A tryptophan in a loop is the landmark of this site on small ribosomal subunit protein bS16, a site that also offers tyrosines, prolines and several charged side chains. The binder was a 71-residue helical minibinder.

Target: MVRLRLTRVGKKKQPSYRLVAANSTSPRDGRFIEILGHYNPLTDPPTVVFKEDKILAWLQKGAQPTDAVKQLLVTGGIWQKFTGKEHKWPEPPKQEPAPSPAPEASVPSEAVKEPVETA

Starting binder: GLEELLILLERLFRMLDSLLASAITFDYIYPGSYYYKRIMRIFRKMIIALTDAIDEVEEAIEEEEEALRHQ

In silico complex, binder last:
Amino acid sequence: MVRLRLTRVGKKKQPSYRLVAANSTSPRDGRFIEILGHYNPLTDPPTVVFKEDKILAWLQKGAQPTDAVKQLLVTGGIWQKFTGKEHKWPEPPKQEPAPSPAPEASVPSEAVKEPVETA
Amino acid sequence: GLEELLILLERLFRMLDSLLASAITFDYIYPGSYYYKRIMRIFRKMIIALTDAIDEVEEAIEEEEEALRHQ
């Protein structure tokens, strides 16, 4: 059975991950069949690269992704192409703006500033 | 012993996969969230800590295997 999994690369305290197709009997950070992309969660924003055609080919052969790989494929739209269905995320908590520092203060304060000469 | 360490290692790998899945989900759902940078920083710290724990268990497994060869 082939799995699509993240295998660790990168140095100590700076893990990065390679998306791979590997046999389920292989060690989790060991031998793999093919590199399918990479994911670095430590960059801002996180780095994601996919080899989409290869990923879809493995999925069509019945390869099973881990939960992390599946979520990556969903974020990249590849999972939706494979299933032909829209993915439904859990409802997020209500996304309120941060407490405004002073919602009433920004407008009603004296807005007249000394005009700096523009000539 | 060695068998217990191997079981622990497998569990740590499963925990890491779940943690990565959660971080990826959060990053996708809340990229414009006021709390985004703070919560992503926490996820990154957790990922580092868990990989450090995995490294320590792998080292302990190596030491146990070496000890068994030199008994």
């Amino acid at each position: 059975m082939v799995r699509l999994r993240l295998t660790r690369v990168g140095k100590k305290k700076q893990p990065s991950y390679r998306l791979v197709a590997a046999n389920s009997t292989s060690p989790r950070d060991g031998r793999f069949i093919e590199i399918l992309g990479h994911y670095n969660p430590l960059t801002d924003p996180p780095t994601v690269v996919f080899k989409e055609d290869k990923i879809l080919a493995w999925l069509q052969k019945g390869a099973q992704p881990t939960d992390a790989v599946k979520q990556l494929l969903v974020t990249g739209g590849i999972w939706q192409k494979f299933t032909g269905k829209e993915h439904k995320w859990p409802e997020p908590p209500k996304q309120e703006p941060a407490p405004s520092p002073a919602p009433e203060a920004s407008v009603p304060s004296e807005a007249v500033k000394e005009p700096v000469e523009t000539a | 012993g060695l068998e217990e360490l191997l079981i622990l290692l497998e569990r740590l790998f499963r925990m890491l996969d779940s943690l990565l899945a959660s971080a990826i989900t959060f990053d996708y759902i809340y990229p414009g969230s006021y709390y985004y940078k703070r919560i992503m920083r926490i996820f990154r710290k957790m990922i580092i800590a868990l990989t450090d724990a995995i490294d320590e268990v792998e080292e302990a497994i190596e030491e146990e295997e070496e000890a068994l060869r030199h008994q």

All structures and outcomes here were computed by structure prediction, and none was measured in an assay. Each trial was compared with the parent, the best design up to that point. Substituted residues always belong to the binder, and the partners they contact belong to the target.

## Trial 1

Ile29→Phe altered a first-helix residue with no steady contact, and Asp52→Asn a second-helix residue salt-bridged to Lys13. Predicted binding was essentially unchanged, and the parent stayed. Phe29 lay against the target's Trp89, Pro92 and Pro93, while Asn52 lost the bridge, so gain and loss may have cancelled.

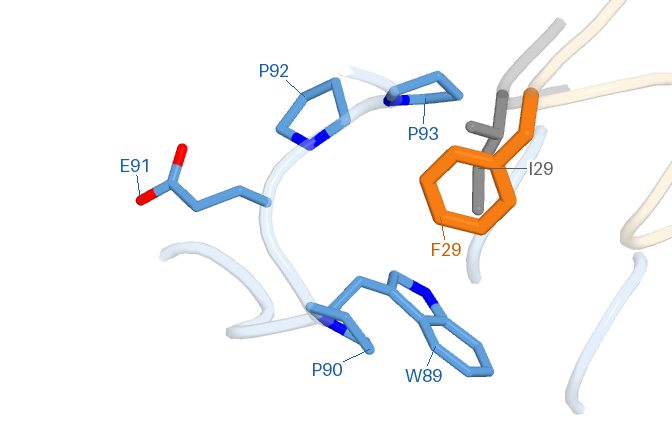
Ile29→Phe near the target's Trp89, Pro92 and Pro93, with the old side chain gray, the new one orange and target residues blue. Throughout, dashed lines are the polar contacts of just the one model drawn; only those that persist from model to model count as bonds in the text.

## Trial 2

In the first helix, Phe13→Asn replaced a ring resting on Arg28 and Asp29, and Leu16→Arg a side chain touching Tyr17. Predicted affinity held level, so neither was kept. Asn13 retained only Arg28, while Arg16 kept Tyr17 and formed a salt bridge with Asp29, perhaps offsetting the lost ring.

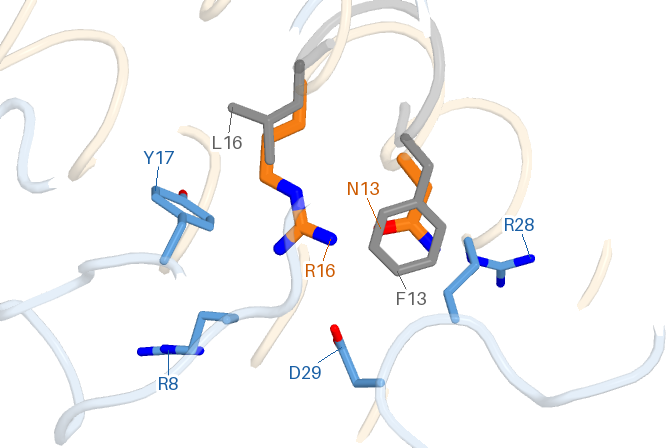
Phe13→Asn and Leu16→Arg beside the target's Tyr17, Arg28 and Asp29.

## Trial 3

Ile29→Leu was paired with Ile48→Val, which shortened a second-helix residue contacting Lys13 and Leu42. There was little effect on predicted binding, and the parent remained. Leu29 reached Trp89, and Val48 touched Pro15 and Leu42. Both positions apparently tolerated a similar hydrophobic residue.

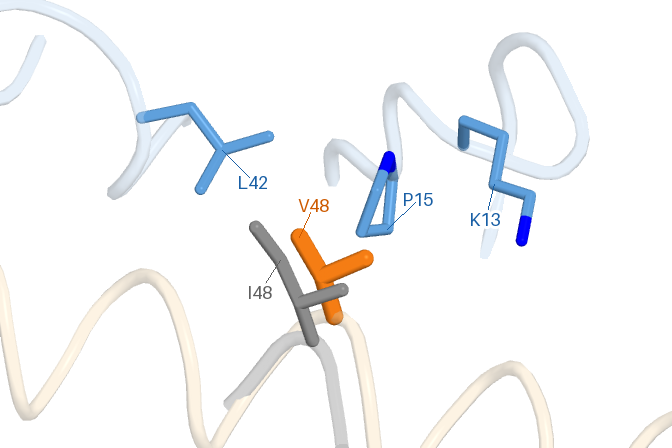
Ile48→Val among the target's Lys13, Pro15 and Leu42.

## Trial 4

Asp17→Gly removed a first-helix side chain hydrogen-bonded to Thr66 and the backbone of Asp67 and Ala68. Tyr34→Thr changed a loop residue without steady contacts. The pair was predicted to impair binding and was dropped. No reliable pose emerged. Glycine cannot replace those side-chain hydrogen bonds and tends to loosen helices, making it the likelier cause.

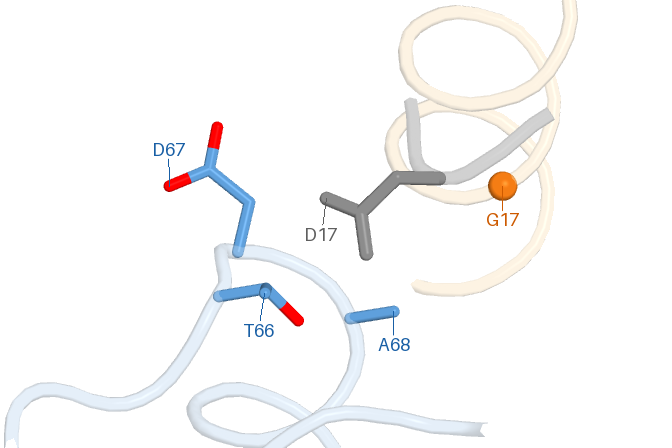
Asp17→Gly overlaid on the parent's pose, by the target's Thr66, Asp67 and Ala68.

## Trial 5

Asp52→Glu lengthened the acid bridging to Lys13, and Glu58→Tyr replaced a second-helix acid lying near Asp29. Predicted affinity increased, and this became the parent. Both new residues only grazed those partners, so relief of the repulsion with Asp29 is a plausible, though unisolated, explanation.

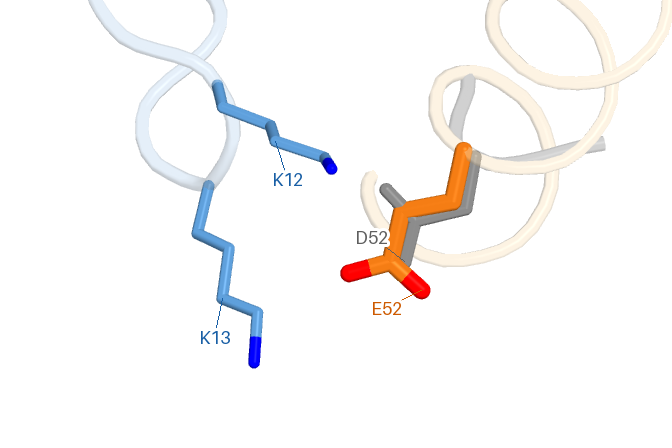
Asp52→Glu near the target's Lys12 and Lys13.

## Trial 6

Tyr28→Trp enlarged a first-helix ring lying on Thr75 and Trp89. Arg44→Tyr replaced a second-helix residue that touched Leu42 and hydrogen-bonded to the backbone of Pro41 and Thr43. Predicted binding was much weaker, and both were discarded. The binder could not be placed with confidence. Arginine can donate to several backbone carbonyls at once, which tyrosine cannot, though the bulkier tryptophan may also have mattered.

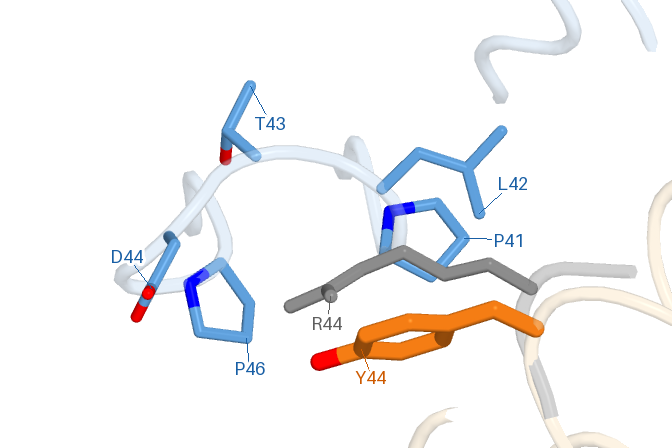
Arg44→Tyr beside the target's loop from Pro41 to Pro46.

## Trial 7

The first helix received Glu10→Asp at a salt bridge with Arg28, Ala23→Phe where alanine scarcely reached Tyr39, and Ile29→Leu at a residue now touching Trp89 and Pro90. Together they were predicted to boost binding and were carried forward. Asp10 kept the bridge, Leu29 kept Trp89, and Phe23 spread over Tyr39, Pro41 and Pro46. Aromatic rings sit well against prolines and tyrosines, so Phe23 probably contributed, although it was not tested alone.

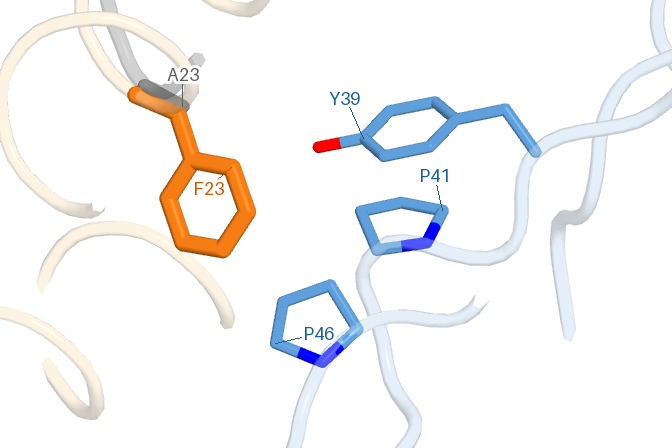
Ala23→Phe facing the target's Tyr39, Pro41 and Pro46.

## Trial 8

Ser33→Leu changed a loop residue with no lasting contact, Arg44→His shortened the donor to the Pro41 and Thr43 backbone, and Ile47→Pro replaced a second-helix contact with Pro41. Predicted affinity was far lower, and the parent stood. No dependable pose was found. Histidine lacks arginine's reach and proline disrupts helices, so either could have been responsible.

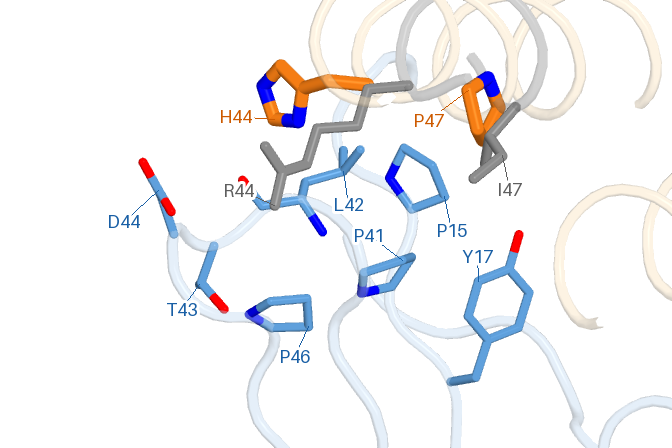
Arg44→His and Ile47→Pro overlaid on the parent's pose, near the target's Pro41, Leu42 and Thr43.

## Trial 9

Ile24→Asn altered a first-helix residue nestled among Tyr39, Ala68, Gln71 and Leu72. With it came Tyr30→Met, at a loop contact with Pro93, and Arg44→Trp, at the backbone-binding position. The set was predicted to diminish binding sharply and was rejected. The pose was uncertain. A polar amide likely suits that largely hydrophobic pocket poorly, and arginine's hydrogen bonding was again sacrificed.

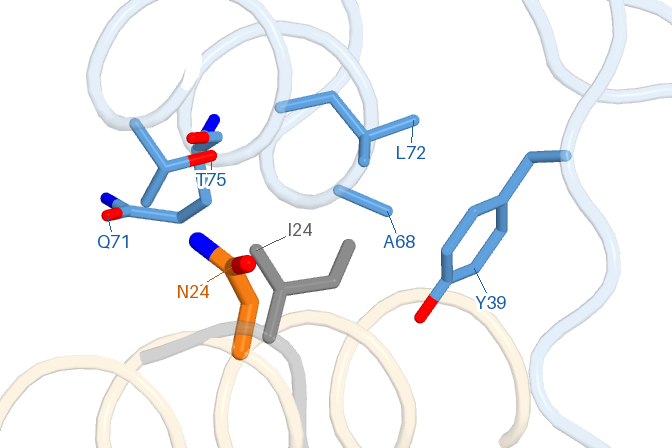
Ile24→Asn overlaid on the parent's pose, among the target's Tyr39, Ala68, Gln71 and Leu72.

## Trial 10

Thr25→Ser trimmed a first-helix residue hydrogen-bonded to Gln71, while Arg44→Tyr again replaced the partner of Pro41, Leu42 and Thr43. Predicted affinity decreased greatly, leaving the parent in place. Ser25 only brushed Gln71 and Trp89, and Tyr44 kept Leu42 but lost the backbone hydrogen bonds. The binder shifted, breaking its Asp10 bridge to the target's Arg28. Every replacement of Arg44 accompanied a large predicted loss, suggesting an anchoring role, though none was made alone.

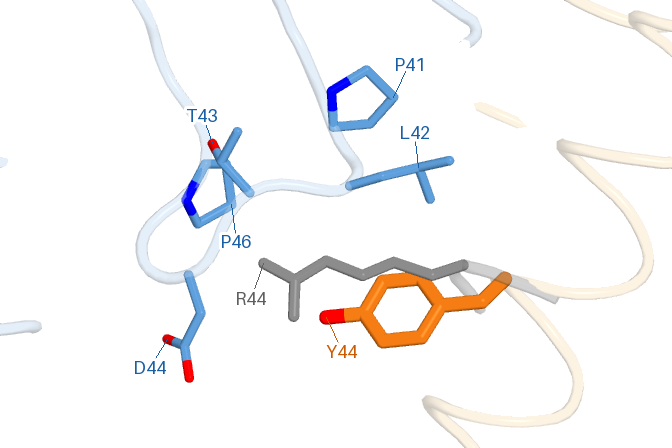
Arg44→Tyr next to the target's Pro41, Leu42 and Thr43.

## Trial 11

Phe23→Met replaced the ring covering Tyr39, Pro41 and Pro46, and Asp27→Ile changed a first-helix neighbor also touching Pro46. Predicted binding was weaker, so neither was retained. Ile27 still met Pro46, but Met23 no longer did. A flexible chain may cover this patch less well than a ring, although losing the acid could also have counted.

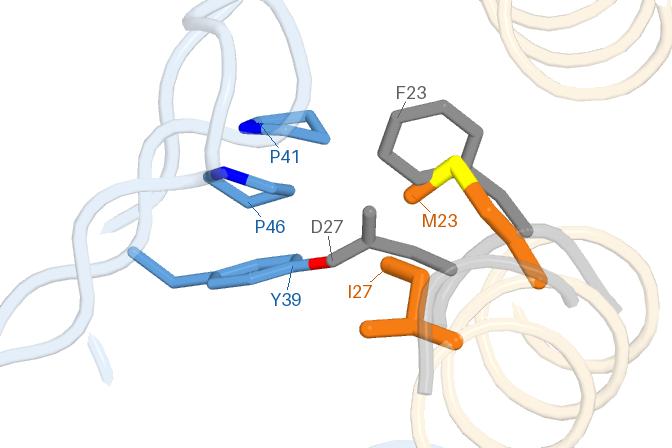
Phe23→Met and Asp27→Ile by the target's Tyr39, Pro41 and Pro46.

## Trial 12

Gly32→Asn changed a loop residue without a steady partner, and Tyr58→Lys replaced a ring that by now touched and hydrogen-bonded to Asp29. Predicted binding was stronger, giving a new parent. Asn32 also made no steady contact, whereas Lys58 formed a salt bridge with Asp29. The progression from acid to neutral to base at position 58 fits a preference for complementary charge.

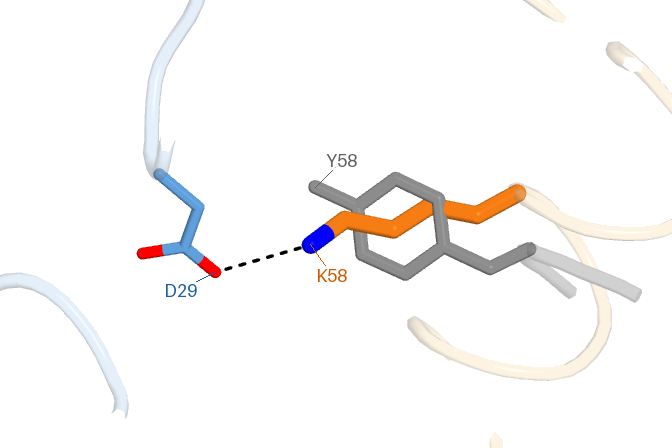
Tyr58→Lys opposite the target's Asp29.

## Trial 13

In the second helix, Lys37→His changed a residue with no persistent contact, and Thr51→Val one resting on Pro15. The pair was predicted to improve binding and was adopted. His37 barely reached Asp44, while Val51 contacted Arg8, Lys12 and Pro15. The pose shifted, bringing the binder's Glu52 against Lys12 but separating its Ile47 from Pro41 and Ile48 from Leu42. Valine may suit the proline ring and the hydrocarbon stems of the basic residues.

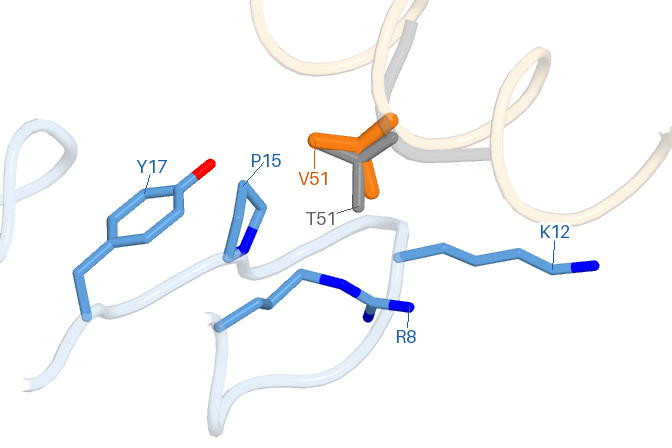
Thr51→Val among the target's Arg8, Lys12 and Pro15.

## Trial 14

Tyr28→Asp removed the ring on Thr75 and Trp89, and Val51→Tyr enlarged the residue against Arg8, Lys12 and Pro15. Predicted affinity was much lower, and the parent was kept. In a shifted pose, Asp28 touched only Thr75, while Tyr51 added contacts with Gly10 and Tyr17 and hydrogen bonds to Arg8 and Gly10. More contacts thus did not guarantee a better design. Lost packing on Trp89, or displacement by the bulky tyrosine, may have outweighed them.

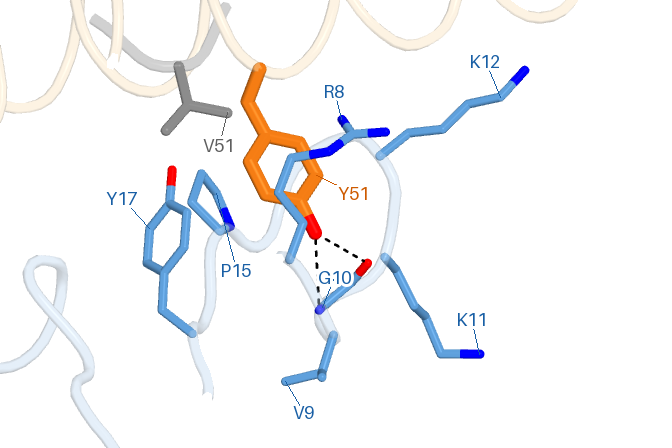
Val51→Tyr near the target's Arg8, Gly10, Lys12, Pro15 and Tyr17.

## Trial 15

Val51→Ser shrank the residue touching Arg8, Lys12 and Pro15, and Asp55→Asn neutralized a second-helix salt bridge with Arg8. Predicted binding scarcely moved, so the parent stayed. Asn55 almost lost Arg8, but Ser51 hydrogen-bonded to it and kept Pro15, possibly compensating. Position 51 evidently did not have to be hydrophobic.

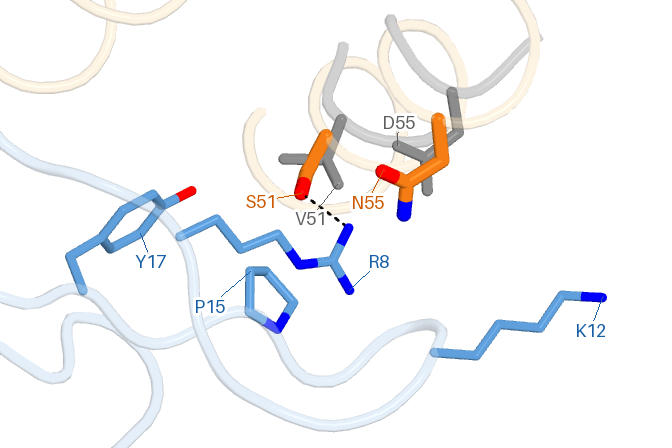
Val51→Ser and Asp55→Asn beside the target's Arg8 and Pro15.

## Trial 16

Ala21→Tyr enlarged a first-helix residue lying against Asp67 and Ala68, and Asp55→Met removed the acid paired with Arg8. This was predicted to impair binding severely and was set aside. No trustworthy pose resulted. Because losing the charge at position 55 had been tolerated in trial 15, crowding at position 21 seems the likelier cause.

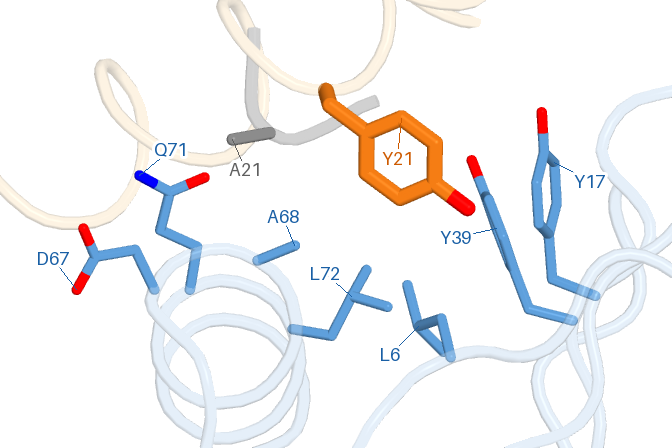
Ala21→Tyr near the target's Asp67 and Ala68.

## Trial 17

Asp10→Ser removed the salt bridge with Arg28, and Glu52→Asn replaced the acid touching Lys12. Predicted affinity decreased steeply, and neither was kept. The binder's placement was unresolved. Asn52 had been tolerated in an earlier parent, which points tentatively to Asp10, although losing two acids facing basic residues may have been the problem.

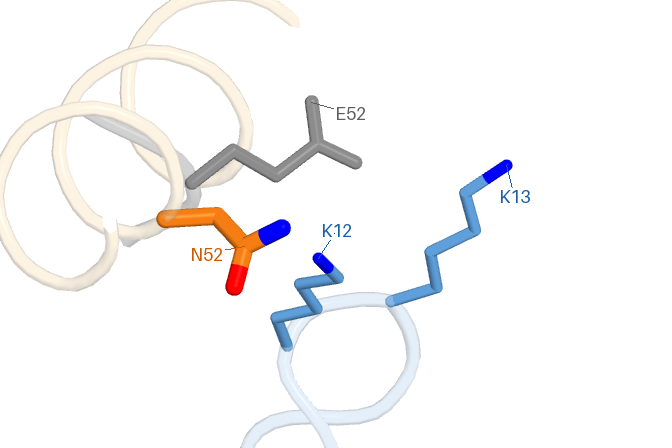
Glu52→Asn overlaid on the parent's pose, near the target's Lys12 and Lys13.

## The final design and the target's preferences

The best design came from trial 13, with a confidently modelled interface and far stronger predicted binding than the start. It carried Glu10→Asp, Ala23→Phe, Ile29→Leu, Gly32→Asn, Lys37→His, Thr51→Val, Asp52→Glu and Glu58→Lys.

Final binder: GLEELLILLDRLFRMLDSLLASFITFDYLYPNSYYYHRIMRIFRKMIIALVEAIDEVKEAIEEEEEALRHQ

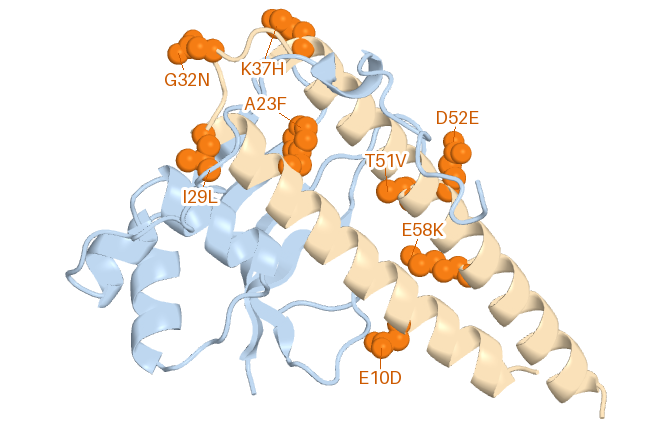
The final complex, with the target pale blue, the binder pale orange and side chains that differ from the start as orange spheres.

Since substitutions always came in groups, each preference is an inference. On the binder's first helix, the predictions favored an acid at position 10 facing Arg28, Asp17 hydrogen-bonding around Thr66, and a small residue at 21. They also favored Phe23 over Tyr39 and its neighboring prolines, hydrophobic Ile24 beside Leu72, and Tyr28 against Trp89. On the second helix, they favored Arg44 for the backbone of Pro41 and Thr43, a compact residue at 51, and lysine at 58 opposite Asp29. Acids at 52 and 55 faced basic partners, but each was dispensable in some combinations.

The predictions argued against replacing Arg44, stripping the acids at 10 and 52 together, adding bulk at 21 or 51, placing small polar residues at 24 or 28, and putting glycine or proline into the contacting helices.